The surface this binder covers is a mostly helical stretch of an archaeal YutG/PgpA domain-containing protein, where hydrophobic and aromatic side chains lie among charged ones, with a loop at one edge. The binder is a helical miniprotein of 68 residues that meets it mainly through its first and third helices. Every structure and outcome here is computed, and none has been checked by experiment.

The target sequence: MKDIVEVLRDEGITVDDIVATALELYVPHPGVETREKADAVFRRELNIALSDPNLALLIYAGILLEERGRMKMLPNLRGEDYERDLTYLIADEVLGMSIAKYIGGYKGTFEYVRYDKAKPGILSRLGPFMDDVIGGLIGGVSSNMYTRAGFS

The starting binder: ESRRERKRRRFLRYLARELRADFGGPDDSPEVREALEKLVEAATDDDASYPELWSALEDFLEAWSRSR

Residues numbered up to 68 below belong to the binder, and those from 84 onward to the target. Each mutant is built on, and compared with, the best design so far, which we call the incumbent.

## Both ends of the binder

Which way does predicted binding move with Arg4His/Leu61Ala/Trp64Tyr/Arg68Asn? Upward. Arg4 and Arg68 sit near the target's Lys119 and Lys107, so replacing them plausibly eases repulsion. His4 trades a salt bridge to Asp85 for a hydrogen bond, and the backbone of Asn68 bonds to Lys107. In the third helix, Ala61 still touches Phe110, while Tyr64 adds Tyr106 to the tryptophan's contacts with Lys107 and Phe110. The changes share the credit, and all are carried forward.

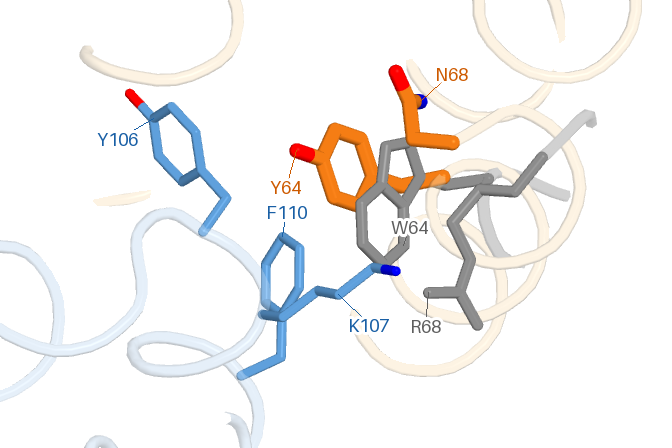
Trp64Tyr and Arg68Asn beside Tyr106, Lys107 and Phe110, with old side chains in gray, new ones in orange and target residues in blue. These views use one predicted model apiece and draw its polar contacts as dashes; the description keeps to bonds found in a majority of the models.

## Glycine at position 22

Is Asp22Gly likely to harm binding? Yes, it is likely harmful. Asp22, late in the first helix, hydrogen bonds to the target's Tyr106 and rests against it, whereas glycine makes no lasting contact. That loss may matter, as may glycine's tendency to loosen a helix. The incumbent stays.

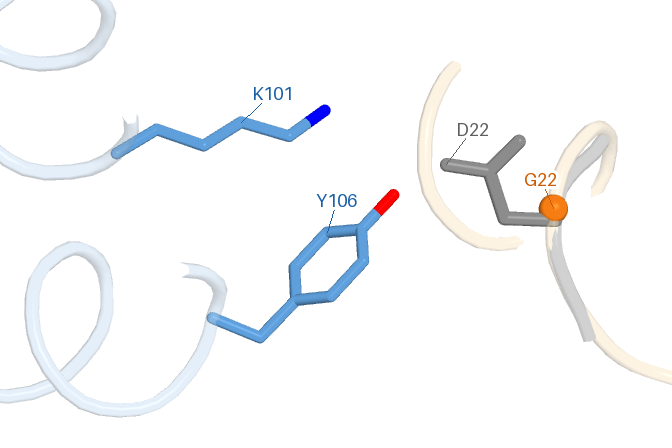
Asp22Gly near the target's Lys101 and Tyr106.

## Arginine at position 14

Is the Tyr14Arg mutant predicted to bind better than the incumbent? No, it is far poorer. Tyr14, in the first helix, lies on the target's Ile90, Val94 and Met97, and the mutant cannot be placed with confidence. A charged group is presumably a poor partner for so greasy a patch.

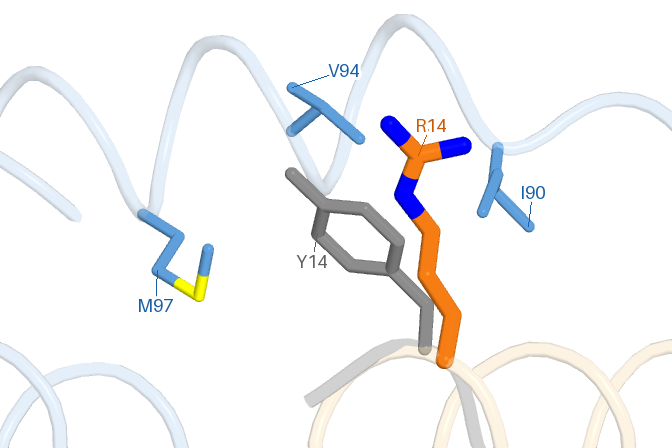
Tyr14Arg, laid onto the earlier pose, with the target's Ile90, Val94 and Met97.

## Tryptophan at position 11

Does Phe11Trp improve predicted binding? No, it makes it much worse. Phe11, one turn before Tyr14, nestles against the target's Glu93, Met97 and Tyr112. With tryptophan, no reliable binding arrangement emerges. Both residues are aromatic, so the site seems sensitive to size and shape.

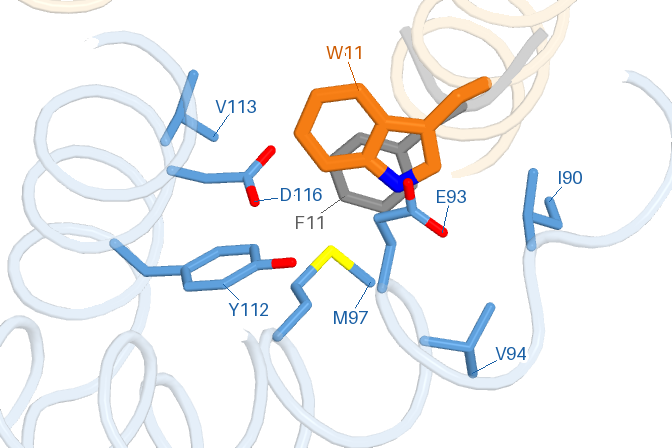
Phe11Trp, laid onto the earlier pose, among target residues including Glu93, Met97 and Tyr112.

## Positions 6, 7, 15 and 58

Where does Arg6Gln/Lys7Glu/Leu15Ala/Glu58Asp take predicted binding? Steeply downward, leaving the binder's placement uncertain. In the incumbent, Lys7 forms salt bridges with the target's Asp85, Asp92 and Glu93 and bonds to the backbone of Leu89. Arg6 leans on Thr87, while Leu15 and Glu58 only graze the target. Putting a negative charge into that acidic cluster is the likeliest culprit, though it is not tested alone.

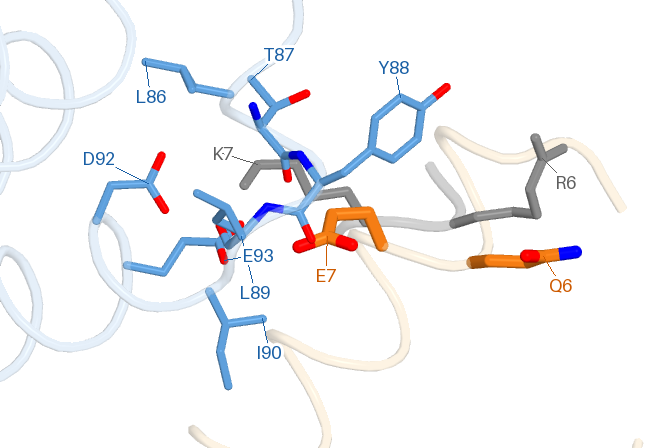
Lys7Glu and Arg6Gln near target residues including Thr87, Leu89, Asp92 and Glu93.

## Positions 3, 18, 19 and 58

Should we expect Arg3Ile/Glu18Tyr/Leu19Asp/Glu58Ser to hurt binding? Yes, severely, and no trustworthy complex is found. The changes remove the side chain that bonds to the target's Arg84 backbone, and Glu18's salt bridge with Lys101. They also put a carboxylate where Leu19 meets the rings of Tyr106 and Phe110, probably a costly place for a charge. Any of these could contribute.

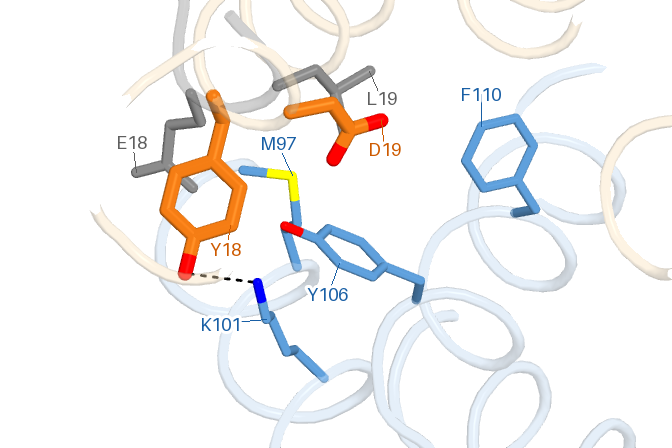
Glu18Tyr and Leu19Asp with the target's Met97, Lys101, Tyr106 and Phe110.

## Positions 3, 7 and 11

Is the Arg3Asn/Lys7Arg/Phe11Met mutant a better binder in the prediction? No, it is a poorer one. Arg7 preserves lysine's salt bridges, but Asn3 loses the bond to the target's Arg84 backbone. Met11 keeps Glu93 and Met97 and lets go of Tyr112, so a flexible chain may be an incomplete substitute for the ring.

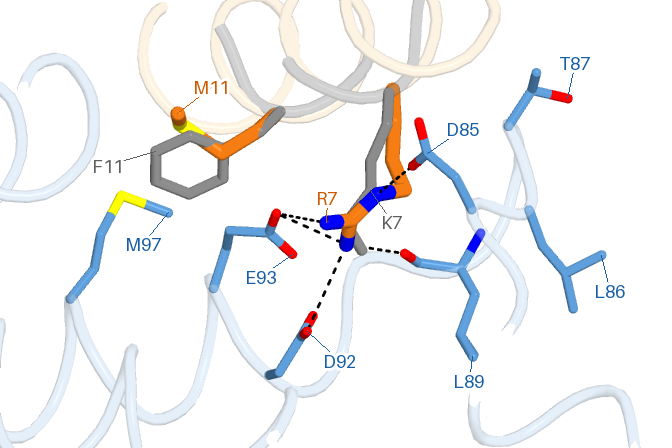
Lys7Arg and Phe11Met with target residues including Asp85, Asp92, Glu93 and Met97.

## Positions 15, 18, 61 and 64

Does Leu15Ala/Glu18Lys/Ala61Ser/Tyr64His improve modelled binding? No, it is much worse, with no dependable fit to the target. Lys18 brings a positive charge where glutamate pairs with the target's Lys101. Ser61 and His64 make the side chains facing Phe110 more polar, and Ala15 trims a lightly touching leucine. Repulsion and poorer hydrophobic cover are both reasonable suspects.

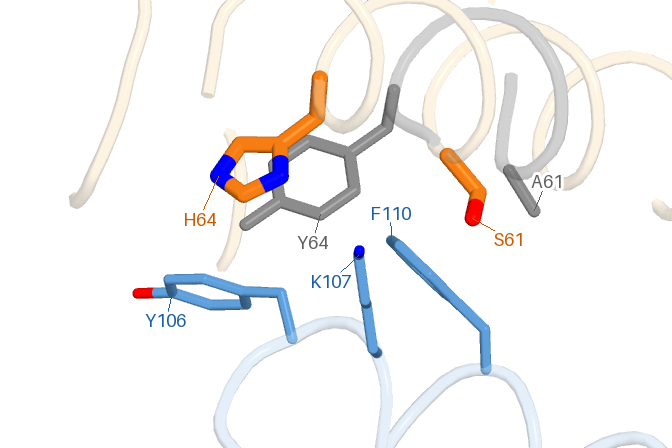
Tyr64His and Ala61Ser beside the target's Tyr106, Lys107 and Phe110.

## Positions 6, 14 and 64

Which direction does computed binding go with Arg6Lys/Tyr14Glu/Tyr64Leu? Far downward, and the model cannot settle on a position for the binder. Lys6 is a mild substitution beside the target's Thr87, but Leu64 removes the ring that spans Tyr106, Lys107 and Phe110. Glu14 again offers a charge to Ile90, Val94 and Met97, which suggests that this patch dislikes either sign.

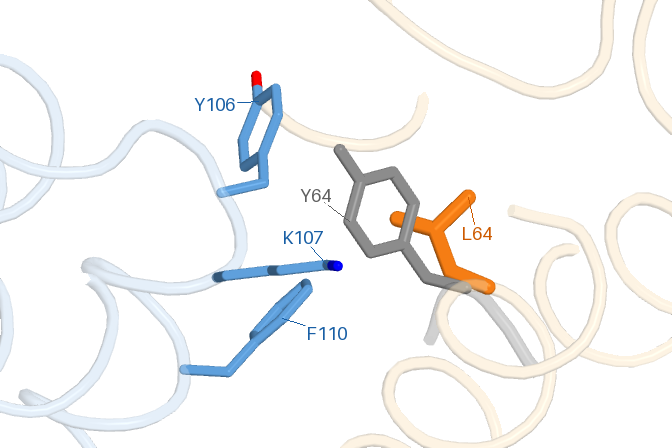
Tyr64Leu, laid onto the earlier pose, with the target's Tyr106, Lys107 and Phe110.

## Tyrosine at position 54

Is Trp54Tyr likely to be harmful to binding? No, it is likely beneficial. In the third helix, tyrosine lies against the target's Val113 and Lys117 just as tryptophan does, so its own contacts do not explain the gain. Elsewhere, His4 now packs against Asp85 and Leu15 against Thr109, hinting that the smaller ring lets the binder settle differently. This mutant becomes the incumbent.

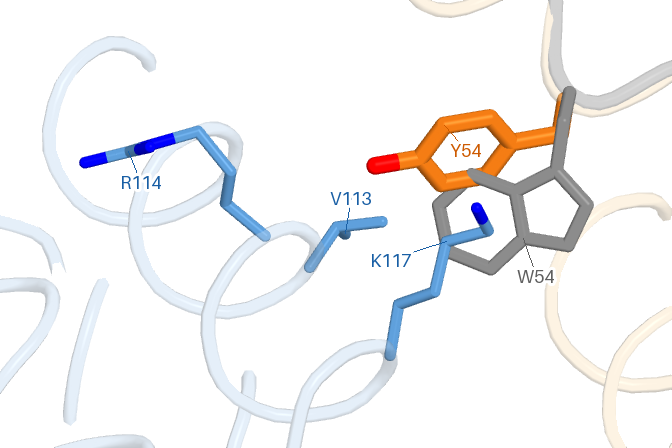
Trp54Tyr with the target's Val113, Arg114 and Lys117.

## Along the first helix

Is the Lys7Arg/Arg10Ser/Phe11Leu/Tyr14Val mutant expected to outbind the incumbent? No, it is far poorer. Ser10 gives up arginine's contacts with the target's Thr87, Tyr88 and Ile90 for a hydrogen bond to Glu93. Arg7 leaves Leu89 and Glu93 and reaches Asp131 and Asp132. Leu11 and Val14 keep their old partners and add others, which suggests that the helix has shifted and that touching more residues need not mean fitting better.

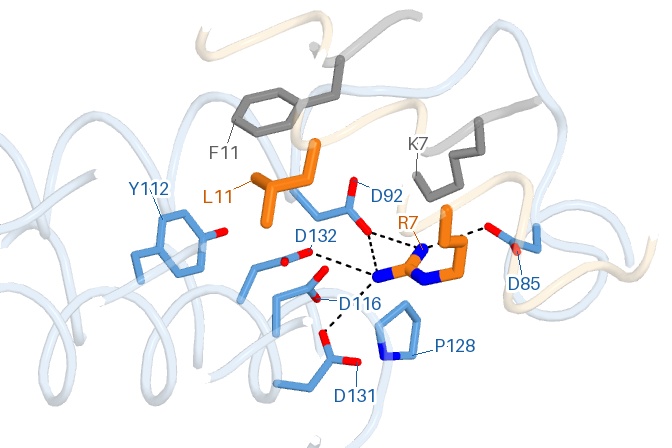
Lys7Arg and Phe11Leu among target residues including Asp92, Tyr112, Asp116, Asp131 and Asp132.

## Positions 6, 14, 57 and 60

Does Arg6Lys/Tyr14Phe/Leu57Phe/Phe60Glu help predicted binding? No, it makes it far worse. Lys6, Phe14 and Phe57 all retain the partners of the residues they replace. The clearest difference is in the third helix, where Phe60 lies against the target's Phe110 and glutamate hardly reaches it. Swapping that ring for a charge probably costs the most, though the other changes are not cleared.

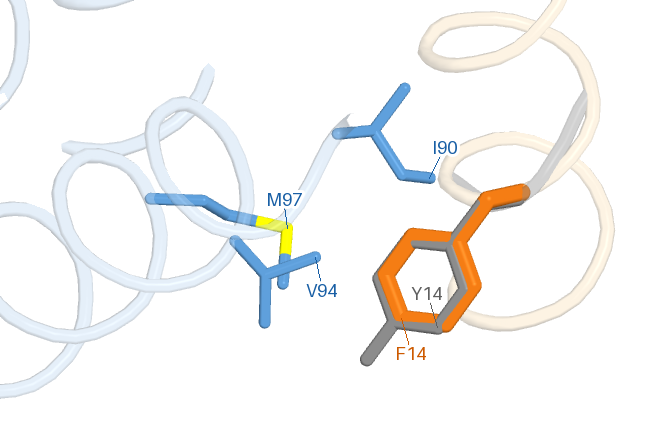
Tyr14Phe against the target's Ile90, Val94 and Met97.

## Proline at position 61

How does predicted binding move with Ala61Pro? Sharply downward. Proline still touches the target's Phe110, so the local contact offers no explanation. But proline lacks the backbone hydrogen that a helix needs, and it may distort the third helix. Leu15's loss of contact with Met97 and Thr109 would fit a wider disturbance.

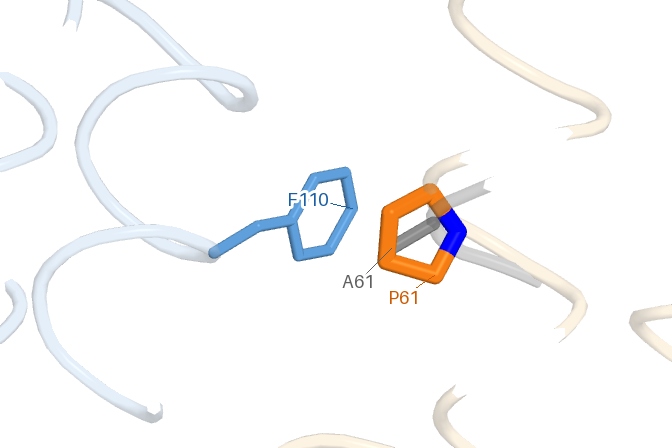
Ala61Pro beside the target's Phe110.

## Positions 11, 50 and 61

Is Phe11Trp/Tyr50Met/Ala61Tyr likely to weaken binding? Yes, likely so. This time Trp11 finds a place, adding the target's Ile90 to phenylalanine's partners, but Met50 loses tyrosine's hold on Lys117. Tyr61 reaches Lys107 as well as Phe110, while Tyr64 comes off Phe110, as though the two rings compete for room.

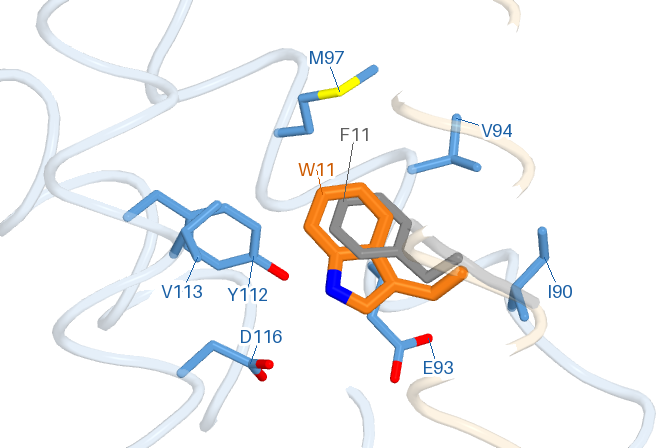
Phe11Trp among target residues including Ile90, Glu93, Met97 and Tyr112.

## Positions 4, 8, 23 and 57

Does the His4Leu/Arg8Ser/Phe23Arg/Leu57Glu mutant come out as the better binder in the model? No, it is much poorer. Leu4 loses the hydrogen bond to the target's Asp85, and Ser8 abandons Asp116 and Lys117, although Arg23, in a loop, still meets Tyr106. Glu57 gains a salt bridge with Lys117 but surrenders leucine's packing on Phe110 and Val113, plausibly a poor exchange.

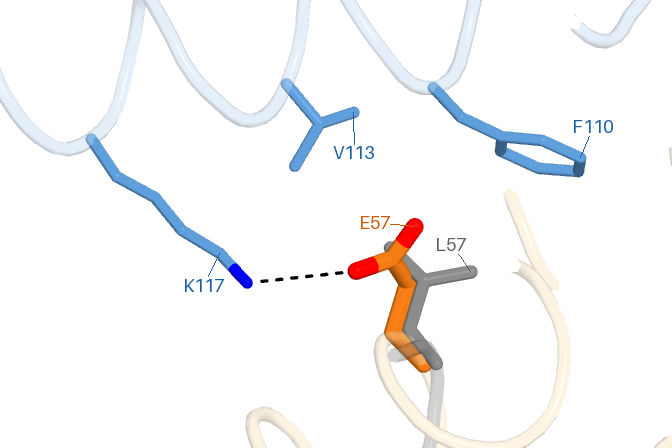
Leu57Glu with the target's Phe110, Val113 and Lys117.

## Positions 8, 22 and 50

Does Arg8Met/Asp22Asn/Tyr50Phe improve predicted binding? Yes. Arg8 has a salt bridge with the target's Asp116 and bonds to the backbone of Asp116 and Lys117, but it sits near the positive Lys119. Met8 packs on Asp116 and Lys117 without that repulsion, and His4 leaves Asp85 to take over the backbone bonds. Phe50 keeps its contact with Lys117. Asn22 only brushes Tyr106, so the earlier glycine may have cost more through flexibility than through lost contact. No change can claim the gain alone, and all three enter the incumbent.

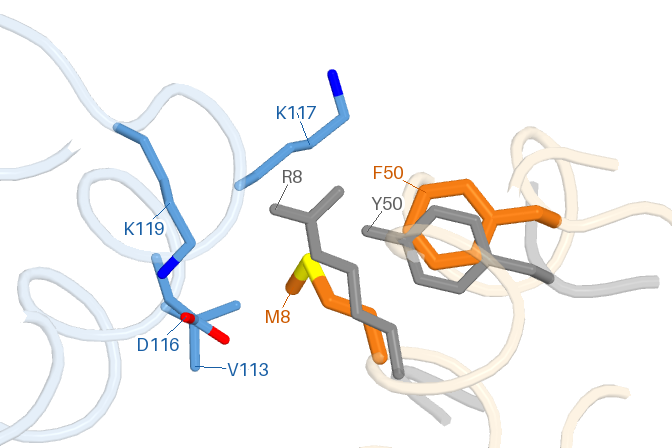
Arg8Met and Tyr50Phe with the target's Val113, Asp116, Lys117 and Lys119.

## Positions 8, 10, 18 and 65

Which way does Met8Arg/Arg10Lys/Glu18Val/Ser65Gly send modelled binding? Downward. Arg8 regains its old bonds and its closeness to the target's Lys119, while His4 loses its backbone bonds. Lys10 still lies on Tyr88 and Ile90, but Val18 forfeits the salt bridge to Lys101, and Gly65 drops a faint contact with Lys107. Returning repulsion and the lost salt bridge could both be responsible.

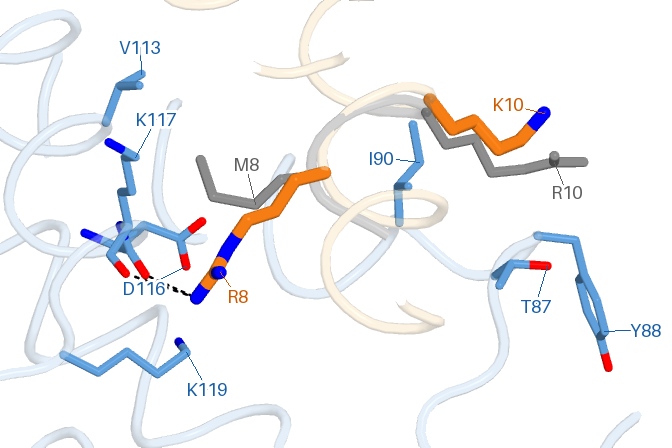
Met8Arg and Arg10Lys with target residues including Tyr88, Ile90, Asp116, Lys117 and Lys119.

## Positions 11, 23 and 54

Is Phe11Trp/Phe23Val/Tyr54Leu expected to harm binding? Yes, it is likely harmful. Trp11 hydrogen bonds to the target's Asp116 and reaches Ile90 and Val113, but leaves Met97. Val23 stays on Tyr106, while Leu54 keeps Lys117 and loses Val113. Farther along, Leu19 comes off Phe110, so the changes may together tilt the binder. The incumbent stands.

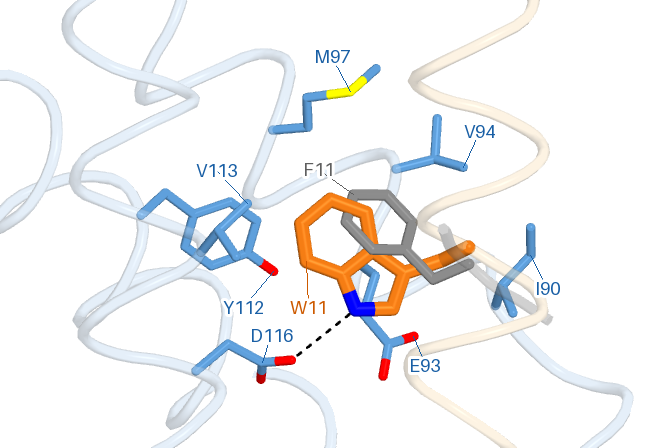
Phe11Trp among target residues including Glu93, Met97, Tyr112, Val113 and Asp116.

## What this target wants

The best design carries Arg4His/Arg8Met/Asp22Asn/Tyr50Phe/Trp54Tyr/Leu61Ala/Trp64Tyr/Arg68Asn. It is predicted to bind far better than the starting binder, with a confidently modelled interface.

Its sequence: ESRHERKMRRFLRYLARELRANFGGPDDSPEVREALEKLVEAATDDDASFPELYSALEDFAEAYSRSN

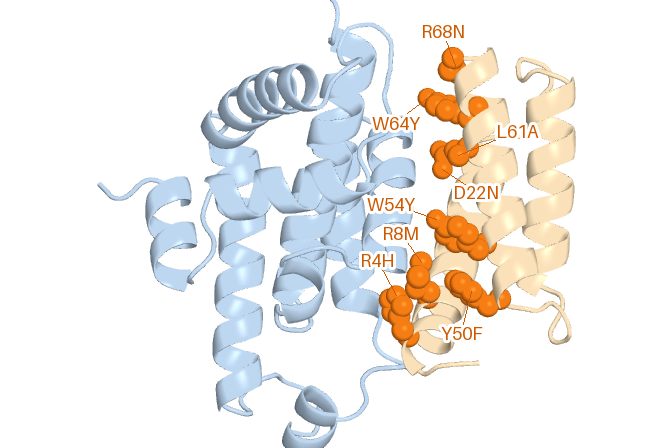
The final complex, with the target in pale blue, the binder in pale orange and side chains that differ from the start as orange spheres.

The predictions favor two hydrophobic anchors. In the binder's first helix, Phe11 and Tyr14 cover the target's Ile90, Val94, Met97 and Tyr112, and no mutant altering either comes out ahead. The second anchor surrounds the target's Tyr106, Phe110 and Val113, using Leu19, Phe23, Leu57, Phe60 and Tyr64, with a small alanine at 61. Next to it, tyrosine is preferred to tryptophan at 54, and a ring at 50 rests on the target's Lys117.

Around these anchors, the predictions favor matched charges: a positive side chain at binder position 7 for the target's Asp92 and Glu93, and a negative one at 18 for Lys101. Near the target's Lys119 and Lys107, they lean toward replacing arginine with His4, Met8 and Asn68, although most of these preferences come from grouped changes. They argue against charges on the hydrophobic patches, tryptophan at 11, and helix-disrupting residues such as glycine at 22 or proline at 61.